# Substitutions in a minibinder against an Aerococcus transcobalamin-like domain

The target was a transcobalamin-like C-terminal domain-containing protein from Aerococcus, possibly represented here by a single domain.

Target sequence: MKKGLWKFFLGLLMIAGLGACQQNVKPQEDLTIQVYVDGKLLEDKSLPKEEVIGETLLDVMADHYELETDGHYIQAINGYREDPLAKRWWRYELNQESSDIPLDQVQIERGDQVVWKLDKIS

Starting binder, a 94-residue helical protein: SEEELREEMEKAADLIVEKAKEMGESAHKGHQLRIEIVDILEEAGLSDLMRRLAEDPEALEEFVERSVEKYKEKVGSEGMDPEAFAKILRSVFQ

Folding the sequences together gives this model.
Amino acid sequence: MKKGLWKFFLGLLMIAGLGACQQNVKPQEDLTIQVYVDGKLLEDKSLPKEEVIGETLLDVMADHYELETDGHYIQAINGYREDPLAKRWWRYELNQESSDIPLDQVQIERGDQVVWKLDKIS
Amino acid sequence: SEEELREEMEKAADLIVEKAKEMGESAHKGHQLRIEIVDILEEAGLSDLMRRLAEDPEALEEFVERSVEKYKEKVGSEGMDPEAFAKILRSVFQ
């Protein structure tokens, strides 16, 4: 049995389940951004689609957070800095899937959900 | 000693450059290369070197310059811009 595939399958089921449970709600068109540090939700924003559609994720993040960035990835959000030697990294999920696309190459589409996580990886 | 530090820096630079070459275009994304750098140096027993590079800006710059030189020699025109490689490398330790 493929345990890695099973966990990926569970994540997929959660996405499908969430969609099914909210079918009577108006389609989410605004960009949502959540920021977690060590599993604790610290920031939760909903930004009107009219203000963000077509902008890059980098520009949106820079407009709404204090960032340290190399222009492609983020090293700090609001003073929470990654710590590579402790294997603590910023990473993000786009629409519930892990993403490694440089932020300046991600154009925001309506209803996008972005989740940032700073915690120990591996 | 400085000679031991330099030897460790040469070993680390070789490991990083080889990893970047193996990753090909994936190394250009940066964040994945940064993660791999920490993992490969830790596996090679170079955690003390990594700590030294994070604490000593002069050692870090020497390391970055040497690593870029090796990167250019090994990867050549098929690789990323050497300055982009240097920036990625610094971001691991700063």
């Amino acid at each position: 049995m493929k345990k890695g595939l099973w966990k990926f399958f569970l994540g997929l089921l959660m996405i499908a389940g969430l969609g099914a449970c909210q079918q009577n709600v108006k389609p989410q068109e605004d960009l949502t951004i959540q920021v977690y540090v060590d599993g604790k939700l610290l920031e939760d924003k909903s930004l009107p689609k009219e203000e963000v559609i077509g902008e890059t994720l980098l520009d949106v993040m820079a407009d709404h957070y204090e960032l340290e960035t190399d222009g492609h990835y983020i090293q700090a959000i609001n003073g929470y800095r990654e710590d590579p030697l402790a294997k603590r990294w910023w990473r993000y999920e786009l629409n519930q899937e892990s993403s490694d696309i440089p932020l300046d190459q991600v154009q925001i589409e309506r209803g996008d959900q972005v989740v940032w996580k700073l915690d120990k990886i591996s | 000693s400085e000679e031991e530090l330099r030897e460790e820096m040469e070993k680390a630079a070789d490991l990083i450059v080889e990893k970047a070459k193996e990753m090909g275009e994936s190394a250009h994304k940066g964040h994945q290369l940064r993660i791999e750098i920490v993992d490969i140096l830790e596996e090679a027993g170079l955690s003390d070197l990594m700590r030294r590079l994070a604490e000593d800006p002069e050692a870090l710059e020497e390391f970055v310059e040497r690593s870029v030189e090796k990167y250019k020699e090994k990867v050549g025109s098929e690789g990323m811009d050497p300055e982009a490689f240097a920036k990625i490398l610094r971001s691991v330790f700063q």

The target's site combined strand residues, including W89 to Y92, with loop residues such as Y73, E82, P84, L85, K87 and D100. The starting binder approached it mainly through helix 2. All structures and outcomes were computed, not measured. Each trial was compared with the reference, the best design up to that point.

## Trial 1: V92I

Introduced into helix 5, V92I was a predicted improvement for binding. Both side chains only grazed target P84 and L85, but binder F93 replaced M50 against L85, suggesting an indirect adjustment of hydrophobic packing. The substitution was kept.

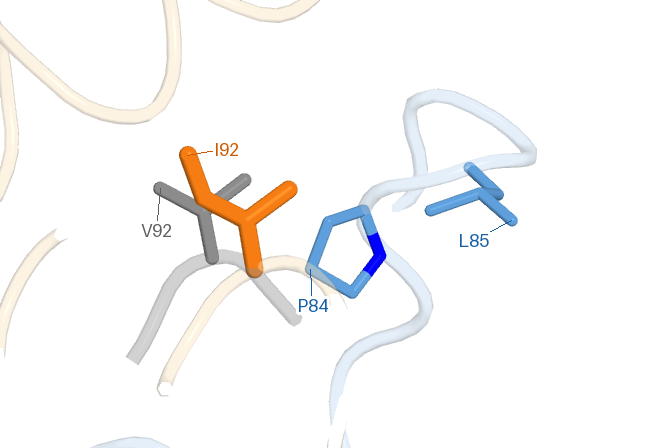
V92I near target P84 and L85, with the old side chain gray, the new one orange and target residues blue. Throughout, dashed lines are the polar contacts of just the one model drawn; a bond that most other predictions lack is treated as absent in the text.

## Trial 2: H31I

Modelled binding moved downward after H31I in helix 2. Isoleucine kept histidine's contact with target Y73 and added D100, while binder M50 returned to target L85. These contacts did not explain the decline, and the reference stood.

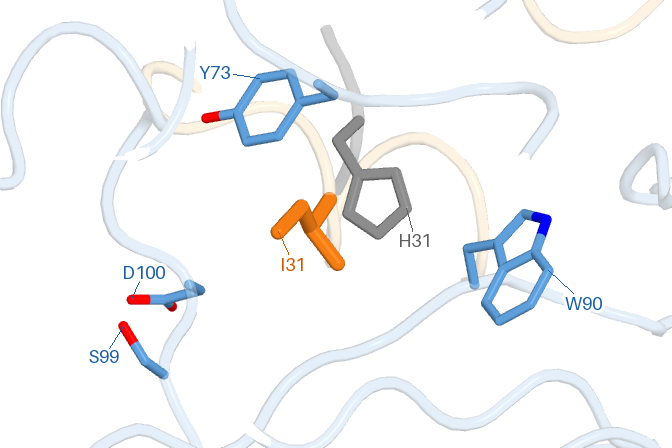
H31I with target Y73, W90, S99 and D100.

## Trial 3: I35L/E42Q/F93G

The I35L/E42Q/F93G variant's predicted engagement faded sharply, and it could not be placed reliably. In the reference, I35 lay against target W89, E42 paired with target K87, and F93 covered target L85. Reshaping the first, neutralizing the second or removing the third side chain could each have contributed.

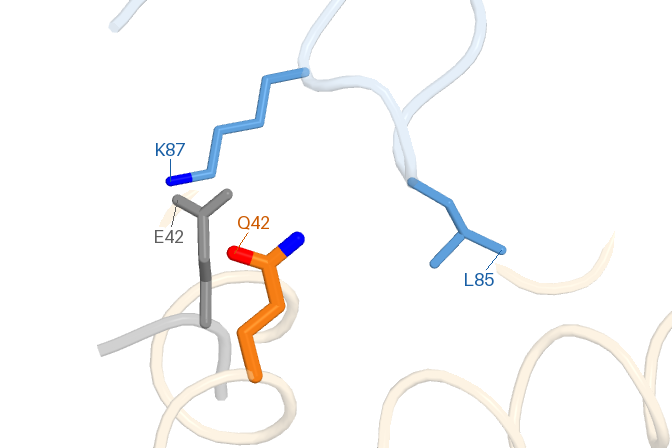
E42Q with target L85 and K87.

## Trial 4: I35R/D39P/M50F

Together, I35R/D39P/M50F were a large predicted setback. R35 still met target W89 and hydrogen-bonded to the W90 backbone, and F50 pressed against target L85. However, P39 lost the salt bridge to target K87, the binder shifted, and its V38 left target P84 and W89. Proline may have distorted helix 2, although it was not tested alone.

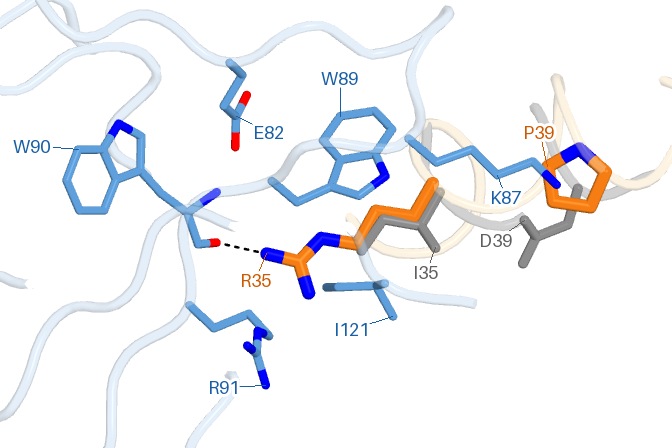
I35R and D39P with target E82, K87, W89, W90, R91 and I121.

## Trial 5: V38L/I92L/F93I

Predicted binding fell steeply after V38L/I92L/F93I, leaving no dependable arrangement of the complex. V38 had nestled among target P84, K87 and W89, with binder I92 and F93 near L85. All the replacements were hydrophobic, so this patch may have required particular shapes as well as nonpolar surface.

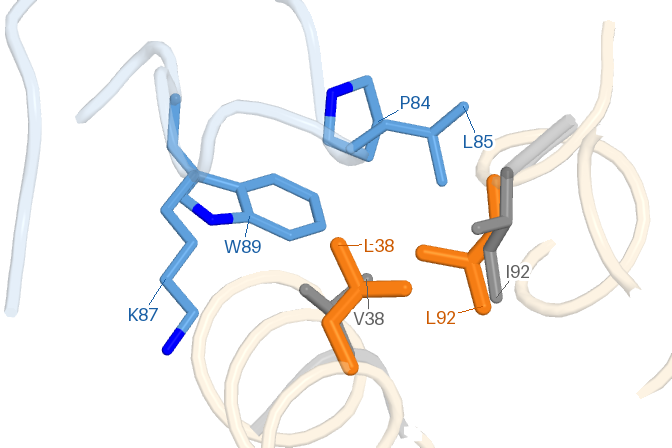
V38L and I92L with target P84, L85, K87 and W89.

## Trial 6: D39N

The D39N variant's modelled engagement remained about steady. A hydrogen bond replaced the salt bridge to target K87, and binder H31 gained contact with target W89. The charge seemed dispensable, perhaps because binder E42 also paired with that lysine. The reference was unchanged.

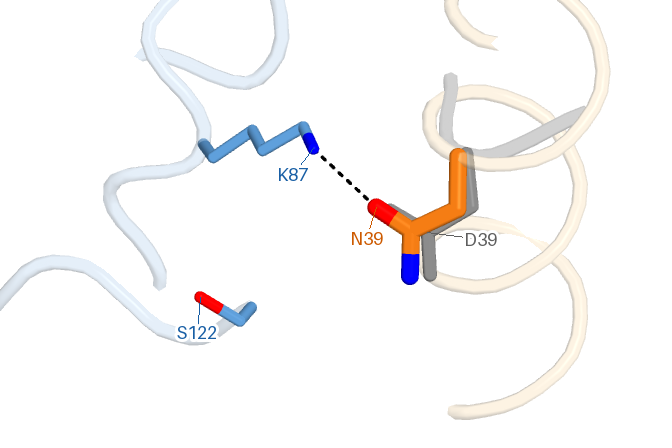
D39N with target K87 and S122.

## Trial 7: R34V

In helix 2, R34V was a large predicted setback, with no reliable placement of the binder. Arginine had formed a salt bridge with target E82 while lying against W89. Valine offered neither charge nor reach, suggesting that this dual role anchored the helix.

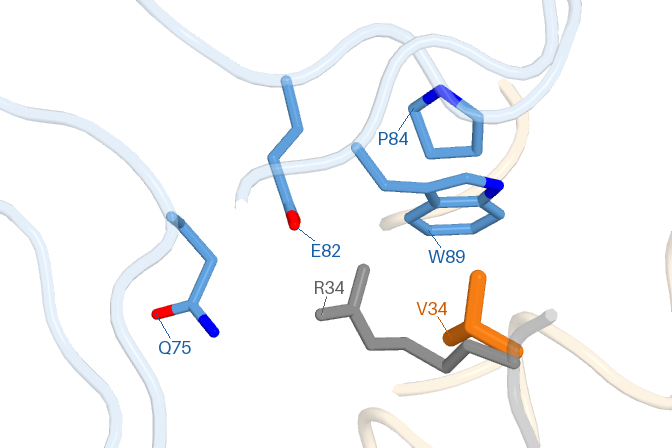
R34V with target Q75, E82, P84 and W89.

## Trial 8: R51I

After R51I in helix 3, computed binding moved neither clearly up nor down. Both residues merely brushed target L85, so the hydrophobic replacement apparently had little to bury. It was not retained.

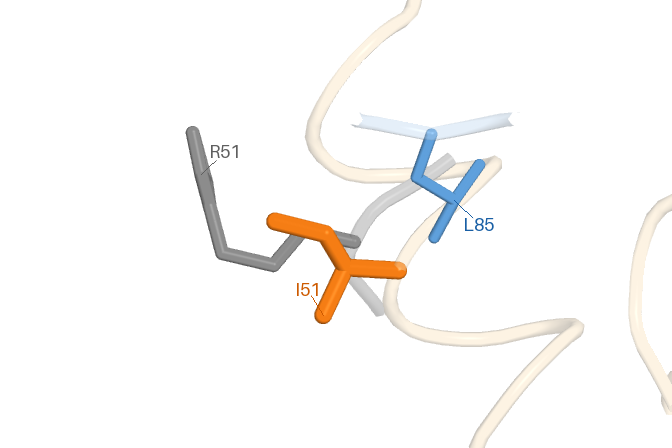
R51I beside target L85.

## Trial 9: H31I/D39N/K87R

The H31I/D39N/K87R variant's predicted engagement intensified, and it became the reference. I31 contacted target Y73, R91, Y92 and D100. The backbone of binder residues 30 to 32 hydrogen-bonded to D100, and G30 also to Y73. N39 hydrogen-bonded to target K87, while binder position 87, previously without a steady partner, now bonded to and rested against target H72.

H31I alone had been unfavorable and D39N neutral. The gain therefore suggested a contribution from K87R or cooperation among the substitutions.

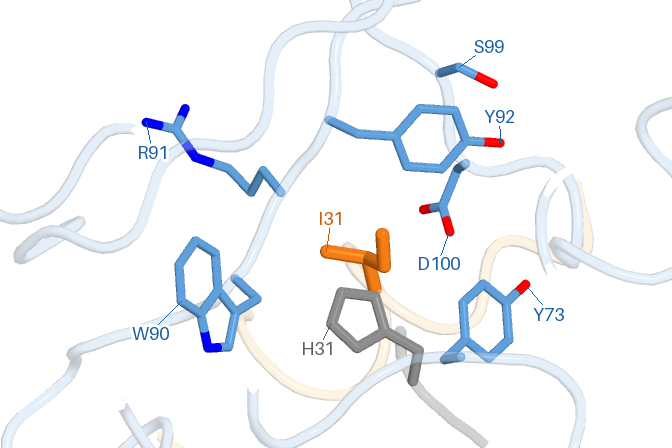
H31I with target Y73, W90, R91, Y92, S99 and D100.

## Trial 10: I31N

Introduced into this reference, I31N was a predicted setback. Asparagine kept target Y73 and the backbone bond to D100 but lost R91 and Y92, and binder G30 lost its backbone bonds. In this setting, isoleucine's nonpolar bulk probably helped seat the start of helix 2.

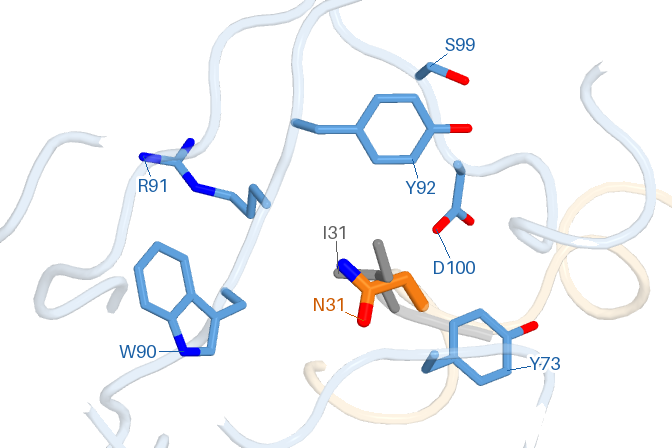
I31N with target Y73, W90, R91, Y92, S99 and D100.

## Trial 11: K29L/I31Q/N39D

Modelled binding declined after K29L/I31Q/N39D. Loop residue L29 traded target D100 for P102 and a backbone bond to Y73, and D39 restored the salt bridge to target K87. Q31 bonded to target Y73 and the W90 backbone but lost R91, Y92 and D100, and binder G30 also released D100. This resembled I31N, though no substitution was isolated.

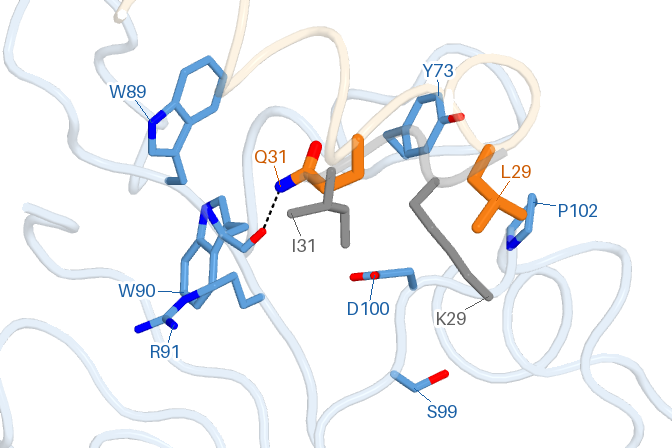
I31Q and K29L with target Y73, W89, W90, R91, S99, D100 and P102.

## Trial 12: I16V/H28K/A84D

The I16V/H28K/A84D variant's computed engagement strengthened, and all three substitutions were carried forward. Binder positions 16 in helix 1 and 84 in helix 5 had no steady target contact before or after, and loop residue K28 only skimmed target Y73. The contacts left the gain unexplained.

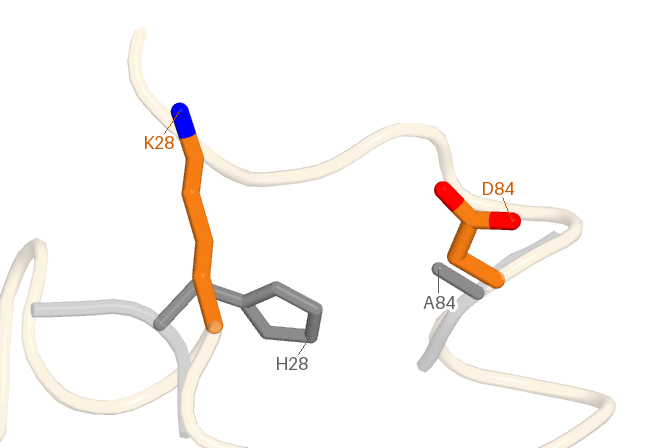
H28K and A84D, with no target residue close enough to be drawn.

## Trial 13: E7A/K29T/R51E

As a set, E7A/K29T/R51E were a large predicted setback. Position 7 stayed off the interface, and E51 remained at the fringe of target L85. T29 kept target D100 and added a backbone bond to Y73, and binder N39 regained its bond to target K87. However, binder G30 lost its bond to Y73 and Q32 its bond to D100, which may have loosened the start of helix 2.

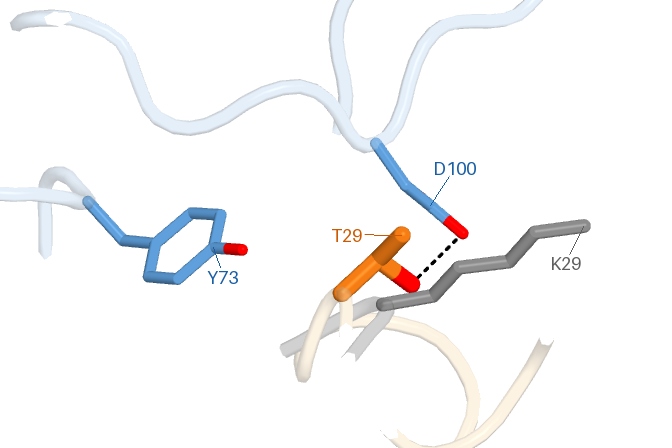
K29T with target Y73 and D100.

## Trial 14: K29T/E42D/R51E

Predicted binding moved downward after K29T/E42D/R51E. D42 preserved the salt bridge to target K87, E51 leaned against target L85, and T29 again bonded to Y73. Binder G30 lost target D100, and I31 lost target R91. Both variants containing K29T/R51E thus fared worse, possibly through disturbance near G30 or added negative charge facing an acidic target.

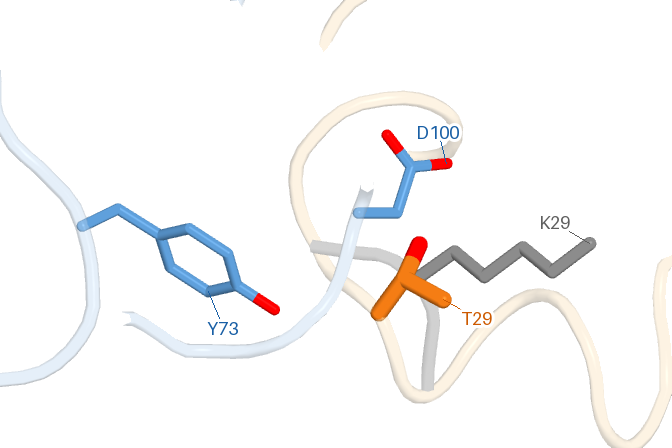
K29T beside target Y73 and D100.

## Trial 15: I31K/Q32L/R87Y

The I31K/Q32L/R87Y variant's modelled engagement weakened greatly. K31 kept target Y73 and reached E82, W89 and the W90 backbone, but left R91, Y92 and D100. L32 touched D100 without the former backbone bond, and binder Y87 kept target D70 but lost H72. The backbone bonds of binder G30, and of Q94 to target R81, also vanished. A new salt bridge to E82 apparently could not offset these losses.

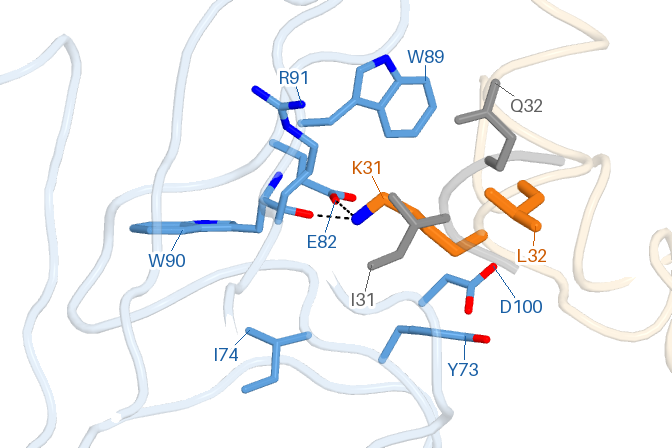
I31K and Q32L with target Y73, I74, E82, W89, W90, R91 and D100.

## Trial 16: G30N/I35V/R87Y

In combination, G30N/I35V/R87Y were a large predicted setback. N30 kept the backbone bond to target Y73 but not to D100, the smaller V35 retained target W89 but lost I121, and Y87 again missed target H72. Binder I31 moved toward W89, losing Y73, R91 and its bond to D100. Replacing the compact glycine may have unseated this segment, but the effects could not be separated.

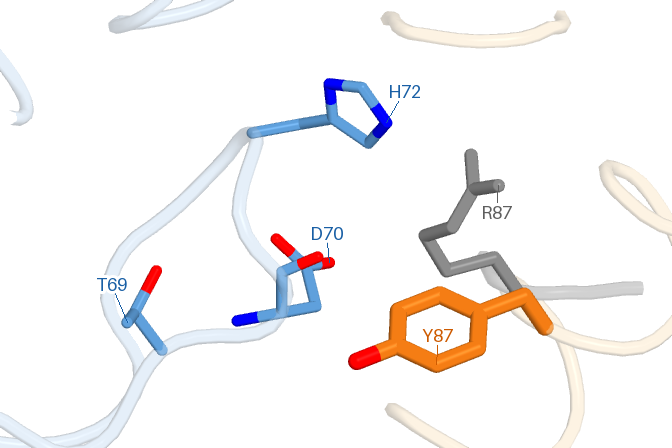
R87Y with target T69, D70 and H72.

## The resulting design

The best design came from trial 12 and carried I16V/H28K/H31I/D39N/A84D/K87R/V92I. It was predicted to bind far better than the starting binder, with a confidently modelled interface.

Final sequence: SEEELREEMEKAADLVVEKAKEMGESAKKGIQLRIEIVNILEEAGLSDLMRRLAEDPEALEEFVERSVEKYKEKVGSEGMDPEDFARILRSIFQ

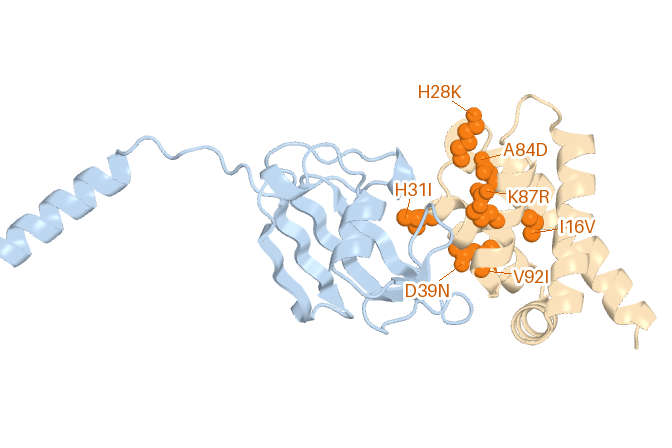
The final complex, with the target pale blue, the binder pale orange and side chains differing from the start as orange spheres.

## What the target asked of a binder

The predictions favored a helix whose first residues, G30, I31 and Q32, offered backbone hydrogen bonds to target D100, with G30 also bonding to Y73. Isoleucine at 31 suited the surface around target Y73, R91 and Y92, but its gain appeared only alongside N39 and R87, the latter reaching target D70 and H72.

Further along, the favored binder had a long, positive R34 spanning target E82 and W89, branched hydrophobic I35 and V38 against W89 and its surroundings, and an acidic residue at 42 facing target K87. Binder M50 covered target L85, with I92 preferred over valine. Position 39 tolerated aspartate or asparagine, and position 51 arginine or isoleucine.

The clearest changes to avoid were a short, uncharged residue at 34 and a polar replacement for the seated I31. Proline within helix 2, tyrosine at binder position 87, replacement of K29 or G30, and reshaping of the hydrophobic contacts were also disfavored, though only in combinations.